Student: The target is oxidized purine nucleoside triphosphate hydrolase from Eubacteriales.

Target sequence: MLREKLFTLCIITNENRVLLQLRKKPPFAGKWNAPGGKVEVNEDLYQACIREVYEETGIILISPNLVSIVDFENTDVLTRIYVFHAEEYSGVPIQYSEEGKLEWFPINNLDKHKTDFAIGLDWLINLANKKTNKVIEMVF

Starting minibinder: MEEVKDMNIESERIGDTLYLEIELLNKDGNVIAEKEVRAKSDEPLDDEIIGDIAGMYVDIYEFL

A model of the two together, with the target as the first chain:
């Protein structure tokens, strides 16, 4: 009797920078995280990723790639995060949305911002930037 | 609570799943946390990726 909570997270990169959003709401209020959100019932995962990024940033992703699945299990709930990487998009990200401020961060200096990031975000960005052809599912 | 100063990682592949046994150590070498992390991939995971996974666990541990 394990309830599933499914989310998308999209690591959007351009010219050695990653697009992050300062979250207004829990669980990471006051922390920077990648755009993403809840997958709706019976929603295609890629369409959920594209939809959430558009809603939060105004950009339209082109061919996002699934790079990882991060699972957190407890006795009642499986929380599953589908982590995408995208390097191609159309449009220009808005600066401010209802979900929070958006900024580009340099990828080569993520450790300087670690305490400002949602937990594990810097590792996920590094994993996405390796551009492997494999999907890695991790269960914590 | 002691700071995490080191970790031990043991791994075993069973089928397409890599089982990581992670022990977190304090400055005296005492185990202060243990976790099994499971990682599944179509291809074998290299040591750099295993290190990234372990680093994620350390961050989770220190946040809580």
């Amino acid at each position: 009797m394990l309830r599933e909570k499914l989310f998308t997270l999209c690591i959007i990169t351009n010219e050695n920078r990653v697009l992050l959003q300062l979250r207004k709401k829990p669980p990471f209020a006051g922390k920077w995280n990648a755009p993403g959100g809840k997958v709706e019932v019976n929603e295609d995962l890629y369409q959920a990723c594209i939809r959430e990024v558009y809603e939060e940033t105004g950009i339209i992703l082109i061919s996002p790639n699934l790079v990882s699945i991060v699972d957190f299990e407890n006795t009642d709930v499986l929380t599953r995060i589908y982590v995408f990487h995208a390097e191609e998009y159309s449009g220009v990200p808005i600066q401010y949305s209802e979900e929070g401020k958006l900024e580009w961060f340099p990828i080569n200096n993520l450790d300087k911002h670690k305490t400002d990031f949602a937990i594990g975000l810097d590792w996920l960005i590094n994993l996405a930037n390796k551009k492997t052809n494999k999907v890695i599912e991790m269960v914590f | 609570m002691e700071e995490v100063k080191d970790m031990n990682i043991e791994s075993e592949r069973i089928g397409d799943t890599l089982y990581l046994e992670i022990e977190l150590l304090n400055k005296d070498g005492n185990v202060i946390a243990e976790k099994e992390v499971r990682a599944k991939s179509d291809e074998p995971l290299d040591d750099e990726i295993i290190g990234d996974i372990a680093g994620m666990y350390v961050d989770i541990y220190e946040f809580l």

Tutor: All structures and outcomes here are computed, and none has been measured experimentally.

Student: What happens if the binder's aspartate 42 goes to asparagine, methionine 56 to valine and phenylalanine 63 to tyrosine?

Tutor: The predicted effect is negative. On the binder's helix, Met56 nestles against the target's Trp123, Leu124, Met138 and Phe140. Valine keeps only the two aromatics, so it may be too short. Tyr63 retains target Ile119 and adds Phe28, while Asn42, in a loop, grazes target Lys134. The starting design remains the reference.

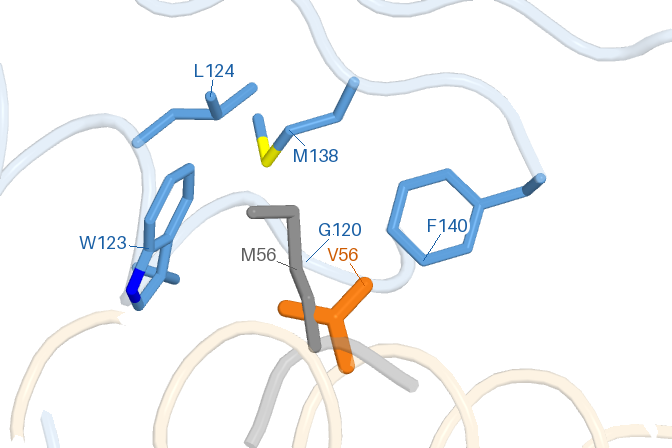
Methionine 56 to valine near Trp123, Leu124, Met138 and Phe140, with the old side chain gray, the new one orange and target residues blue. Dashes in these pictures mark polar contacts in a single prediction; only those that persist from model to model count as bonds in the text.

Student: And glutamate 43 to glutamine with aspartate 59 to glutamate?

Tutor: This step underperforms in silico. In the reference, loop residue Glu43 rests on target Lys134, and helix residue Asp59 forms a salt bridge with target Lys114 and a hydrogen bond with Trp123. A longer acid might disturb that geometry, but the variant has no reliable pose to check.

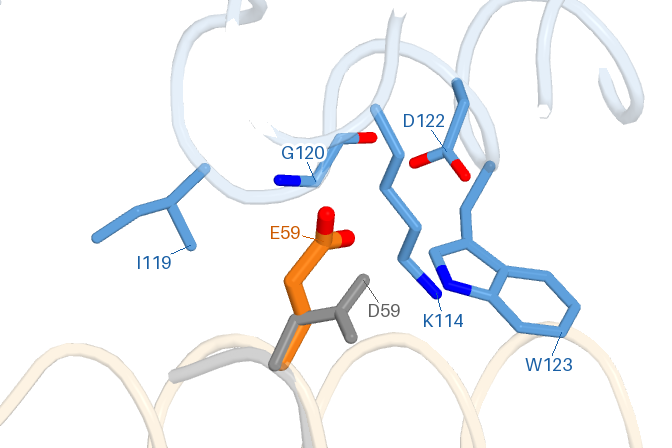
Aspartate 59 to glutamate, with target Lys114, Asp122 and Trp123.

Student: How about aspartate 42 and leucine 45 both to tyrosine, plus isoleucine 53 to phenylalanine?

Tutor: A large predicted loss. Leu45 in the loop ordinarily meets target Ile136, and Ile53 on the helix meets target Met138 and Phe140. The new rings may crowd the interface, though their placement is uncertain.

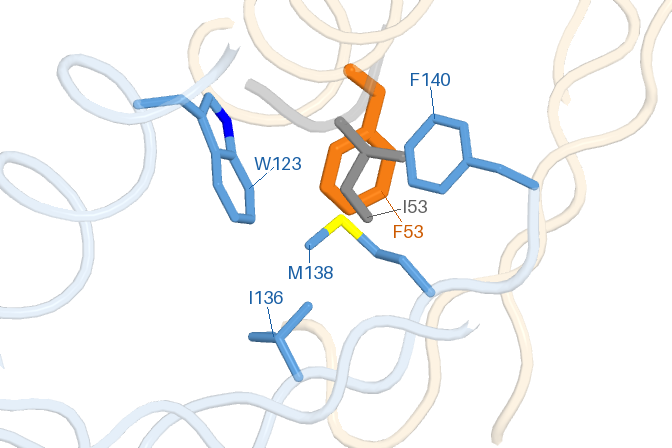
Isoleucine 53 to phenylalanine, with target Ile136, Met138 and Phe140.

Student: What do glutamate 36 to methionine and serine 41 to threonine do?

Tutor: They are predicted to be harmless, with no clear gain, so the reference stays. Either side chain at strand position 36 only brushes target Val139. In the loop, Thr41 turns serine's faint contacts into a hydrogen bond with the backbone of target Val135 and packing against Ile136. Meanwhile, binder Ile49 loses Ile136 and picks up Lys130.

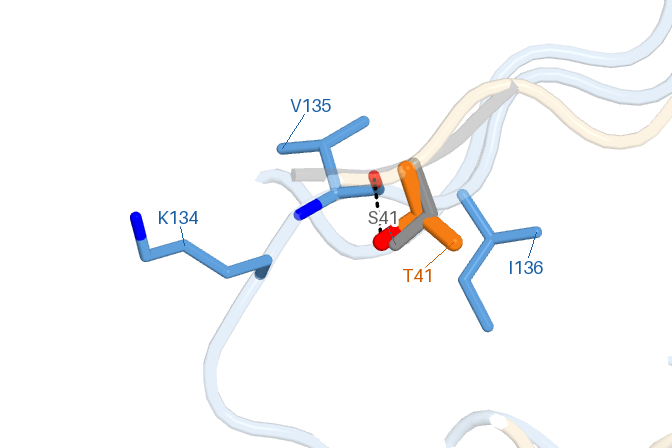
Serine 41 to threonine, with target Lys134, Val135 and Ile136.

Student: Suppose glutamate 36 goes to aspartate and leucine 45 to alanine.

Tutor: That is predicted to be harmful, and no dependable pose emerges. Glu36 hardly meets the target, so shrinking Leu45, which lies against target Ile136, is a plausible but unproven cause.

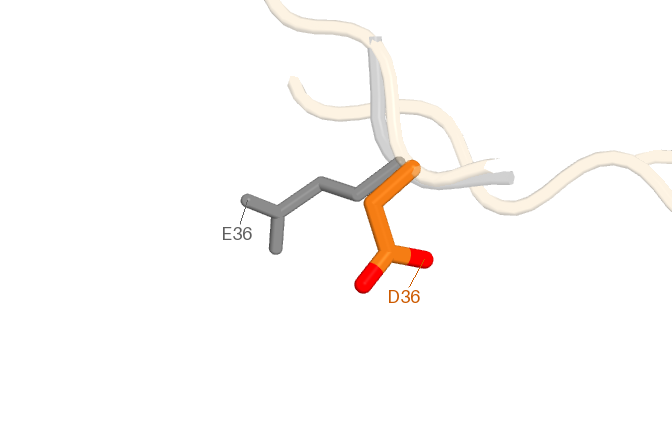
Glutamate 36 to aspartate, with no target residue near enough to draw.

Student: What about lysine 40 to glutamate and tyrosine 57 to histidine?

Tutor: The pair underperforms in silico, leaving the binder's position unclear. Lys40, on the binder's third strand, pairs backbone to backbone with target Glu137, so glutamate could bring like charges together. On the helix, histidine offers less hydrophobic surface than Tyr57 presents to target Phe140.

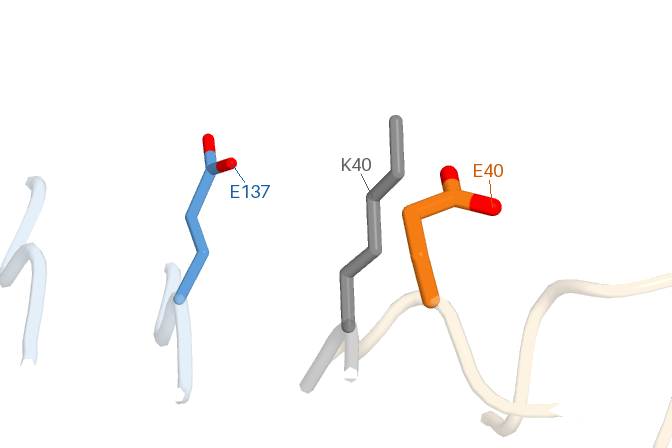
Lysine 40 to glutamate beside target Glu137, with the variant laid onto the earlier design's pose.

Student: And methionine 56 to arginine, aspartate 59 to serine and phenylalanine 63 to arginine?

Tutor: The predicted effect is strongly negative, with no trustworthy pose. Charges replace the hydrophobic groups facing target Trp123, Leu124 and Ile119, and serine cannot form the salt bridge to target Lys114. Any of these could contribute.

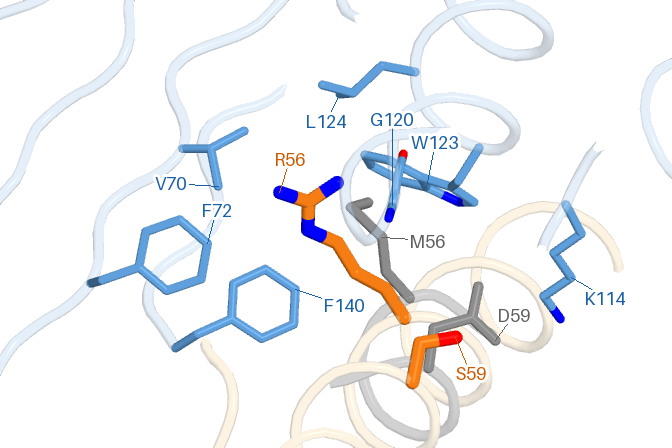
Methionine 56 to arginine and aspartate 59 to serine, with target Lys114, Trp123, Leu124 and Phe140.

Student: How do leucine 45 to tyrosine, aspartate 59 to asparagine and phenylalanine 63 to tyrosine fare?

Tutor: They give a predicted loss. Asparagine avoids the nearby like charge of target Asp122, but gives up the charge that pairs with Lys114. Tyrosines also alter the groups facing target Ile136 and Ile119. With the pose unresolved, the cause stays open.

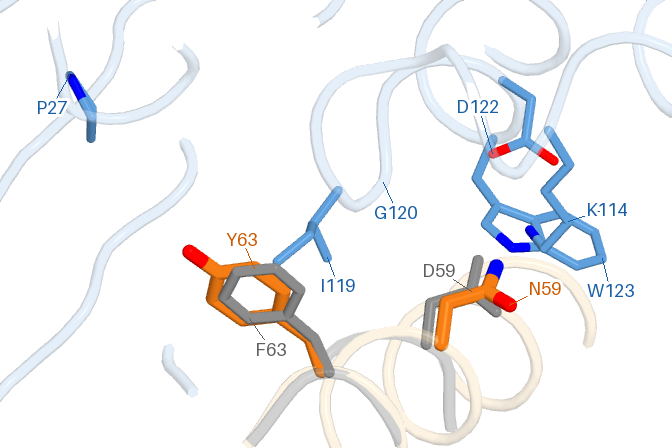
Aspartate 59 to asparagine and phenylalanine 63 to tyrosine near target Lys114, Ile119 and Asp122, with the variant laid onto the earlier design's pose.

Student: What if glutamate 48 goes to aspartate and methionine 56 to glutamine?

Tutor: This is predicted to be harmful. The shorter acid may fall short of target Lys130, Glu48's salt bridge partner on the binder's helix. Glutamine probably suits Met56's hydrophobic surroundings poorly, although the modelled placement is too uncertain to tell.

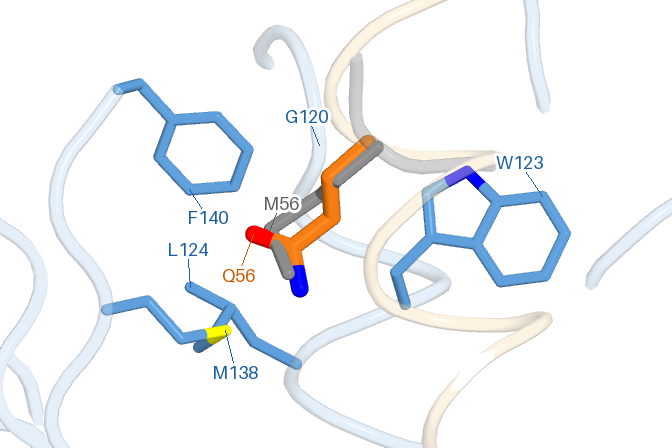
Methionine 56 to glutamine, with target Trp123, Leu124, Met138 and Phe140.

Student: What comes of glutamate 36 to leucine, lysine 40 to methionine and isoleucine 53 to lysine?

Tutor: The step underperforms badly in silico and yields no credible pose. Methionine could in principle preserve the backbone bond to target Glu137. Lysine at 53 is more suspect, since it puts a charge where isoleucine meets target Met138 and Phe140.

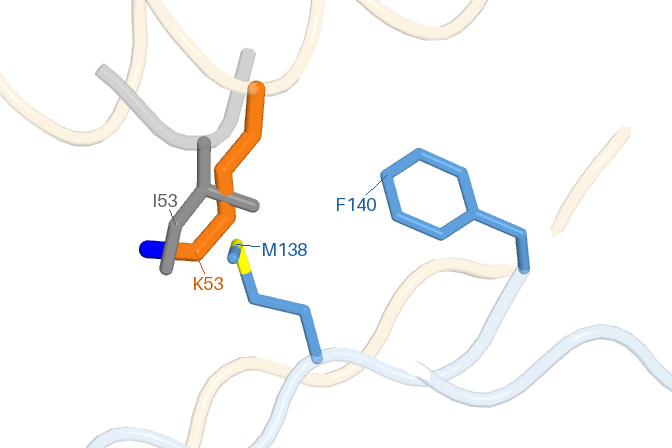
Isoleucine 53 to lysine, with target Met138 and Phe140.

Student: And glutamate 36 to serine with isoleucine 49 to lysine?

Tutor: A predicted loss, again without a settled pose. Helix residue Ile49 lies against target Leu127 and Ile136. Lysine may be ill suited to that greasy spot, especially with target Lys130 nearby.

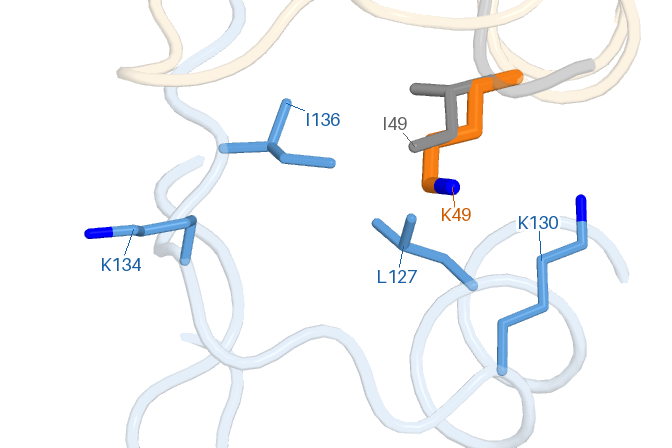
Isoleucine 49 to lysine, with target Leu127, Lys130 and Ile136.

Student: What about lysine 35 to glutamate and arginine 38 to glutamine?

Tutor: The predicted effect is negative. On the reference's strand, Lys35 leans on target Phe140, while Arg38 bonds to the backbone of target Val139 and forms a salt bridge with Glu73. Both positive charges disappear, but no firm pose shows which matters.

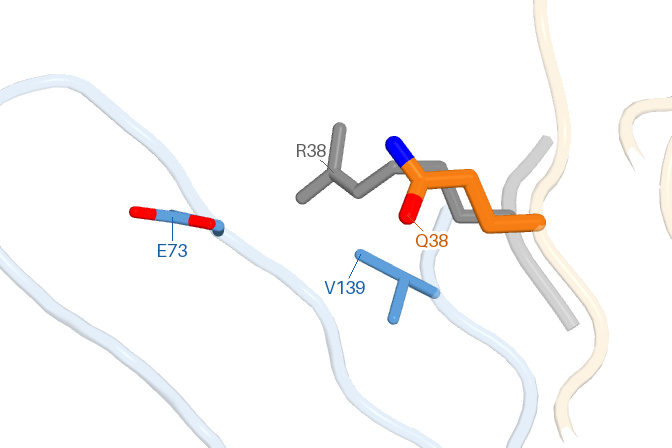
Arginine 38 to glutamine, with target Glu73 and Val139.

Student: How does lysine 35 to arginine do alongside alanine 39 to leucine?

Tutor: It underperforms in silico, and the pose is doubtful. Ala39 on the strand only skims target Glu137 and Met138. Leucine may be too bulky there, or arginine may sit less well than lysine against target Phe140.

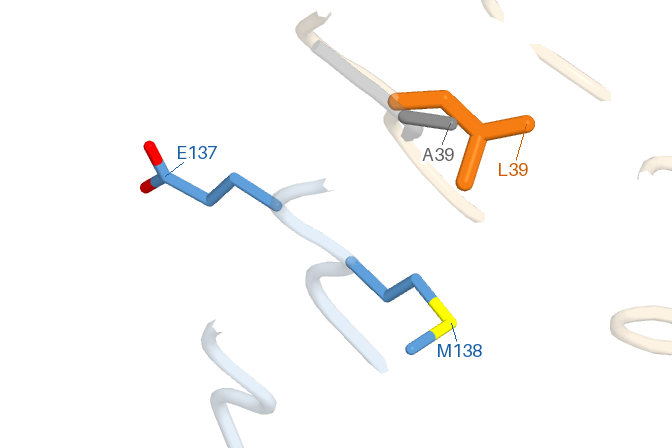
Alanine 39 to leucine, with target Glu137 and Met138.

Student: And arginine 38 to glutamine with glutamate 48 to aspartate?

Tutor: The predicted effect is neutral, so the reference is unchanged. The salt bridges to target Glu73 and Lys130 both go, yet Gln38 keeps the backbone pairing with Val139, and Asp48 has a backbone hydrogen bond to Lys130. Those bridges seem dispensable, which shifts suspicion for the earlier losses toward Glu35 and Gln56.

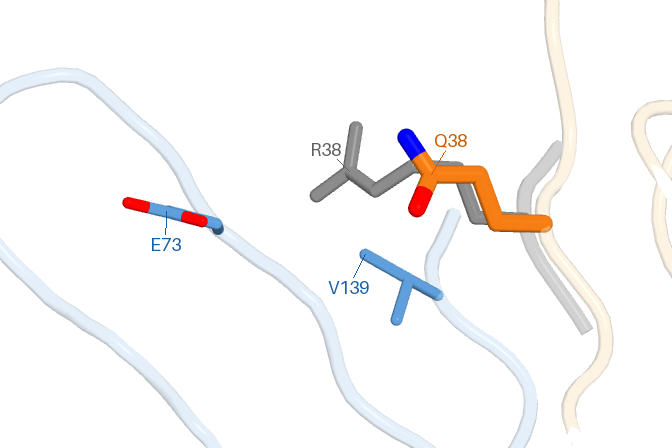
Arginine 38 to glutamine, with target Glu73 and Val139.

Student: What do arginine 38 to lysine and alanine 39 to valine do?

Tutor: They are predicted to be helpful, and this becomes the reference. Lys38 loses the bridge to target Glu73 but still pairs with and rests on Val139. Val39 reaches target Met138 more fully than alanine. Valine also favors strands, which might steady the pairing, though neither mutation is tested alone.

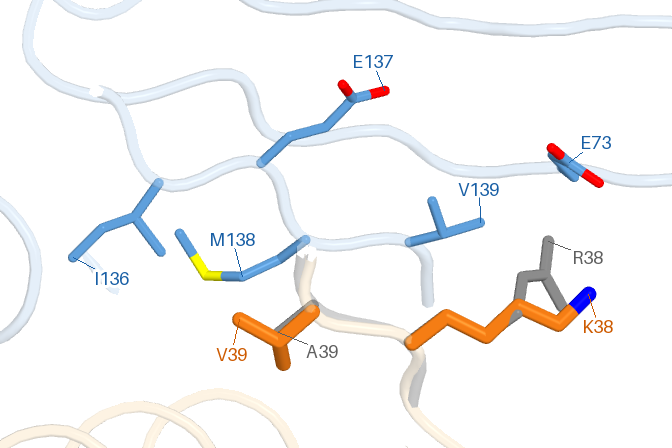
Arginine 38 to lysine and alanine 39 to valine, with target Glu73, Met138 and Val139.

Student: From there, what about serine 41 to threonine and aspartate 42 to glutamate?

Tutor: A large predicted gain, and both carry forward. Thr41 again engages target Val135 and Ile136. Where Asp42 has no lasting contact, the longer Glu42 forms a salt bridge with target Lys134. Binder Glu43 adds contacts with target Thr132, Ile136 and the Lys134 backbone, although some packing fades, including Val39 on Met138. Thr41 brought no gain in its earlier pairing, so Glu42 or the combination may be responsible.

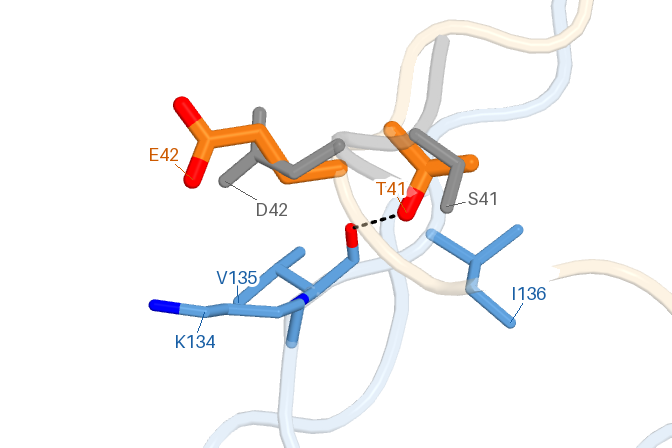
Serine 41 to threonine and aspartate 42 to glutamate, with target Lys134, Val135 and Ile136.

Student: And leucine 18 to alanine, glycine 51 to lysine and methionine 56 to isoleucine?

Tutor: This outperforms the reference in silico and replaces it. On the helix, Lys51 lies against target Trp123, which glycine hardly reaches. Ile56 keeps all of methionine's partners, including those valine lost. Position 18, on the second strand, stays out of contact. Elsewhere, binder Asp59 gains target Gly120 and Ile49 regains Ile136, while Leu45 leaves Ile136 and Glu48 loses its salt bridge. The credit cannot be divided.

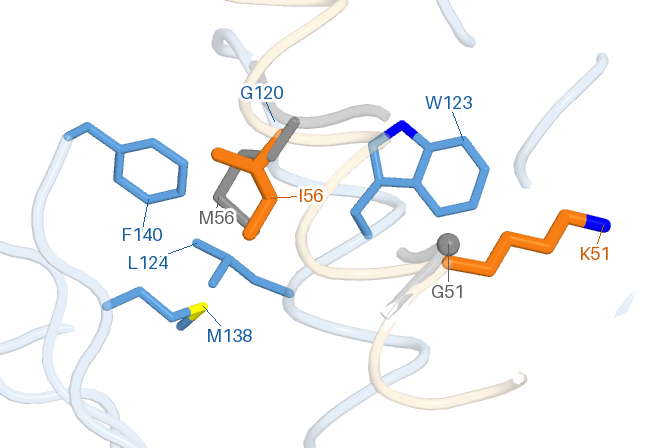
Methionine 56 to isoleucine and glycine 51 to lysine, with target Trp123, Leu124, Met138 and Phe140.

Student: What about lysine 35 to arginine, glutamate 42 to lysine and glutamate 43 to asparagine?

Tutor: The predicted effect is negative, so they are dropped. Lys42 still touches target Lys134, but a like charge replaces the salt bridge, a plausible cause. Asn43 hydrogen bonds to target Thr132 and the Lys134 backbone while losing Asn133 and Ile136. Arg35 trades packing on target Phe140 for a bond to its backbone.

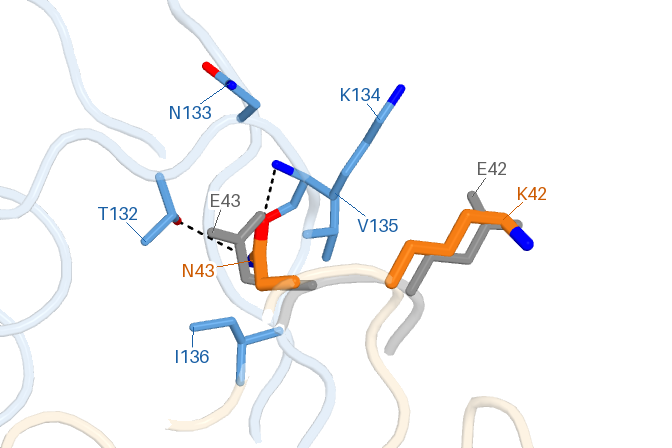
Glutamate 43 to asparagine and glutamate 42 to lysine, with target Thr132, Asn133, Lys134 and Ile136.

Student: Which design is best overall?

Tutor: The one carrying Ala18, Lys38, Val39, Thr41, Glu42, Lys51 and Ile56. It far outperforms the start in silico, with a confidently predicted interface.

Final sequence: MEEVKDMNIESERIGDTAYLEIELLNKDGNVIAEKEVKVKTEEPLDDEIIKDIAGIYVDIYEFL

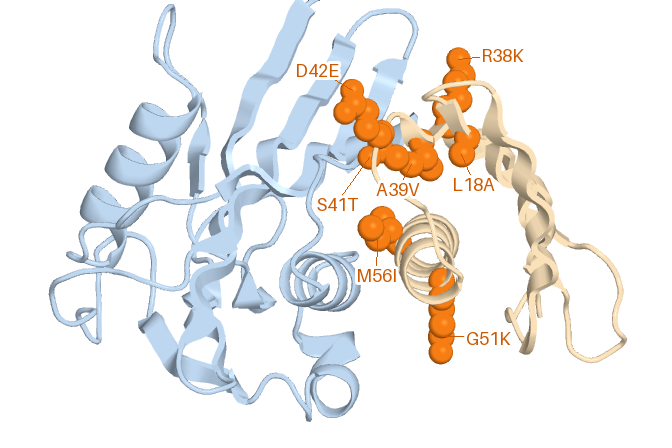
The final complex, with the target pale blue, the binder pale orange and side chains that differ from the start as orange spheres.

Student: What does this target want from a binder?

Tutor: The predictions favor a strand whose positions 38 and 40 pair with the backbone of target Val139 and Glu137, with Lys35 and Val37 against Phe140. In the following loop, they favor threonine at 41 and glutamates at 42 and 43, gripping the target from Thr132 to Ile136.

On the helix, they favor hydrophobic side chains at 49, 53 and 56, covering target Trp123, Leu124, Leu127, Ile136, Met138 and Phe140, with Tyr57, Ile60 and Phe63 extending the patch toward Phe72 and Ile119. Lys51 can flank Trp123, while aspartates at 52 and 59 pair with target Lys130 and Lys114.

Since these mutations come in groups, the cautions are inferences: avoid charged or polar groups at 49, 53 and 56, shrinking 56 to valine, bulky rings at 45 and 53, replacing Lys35 or Asp59, and a positive charge facing target Lys134.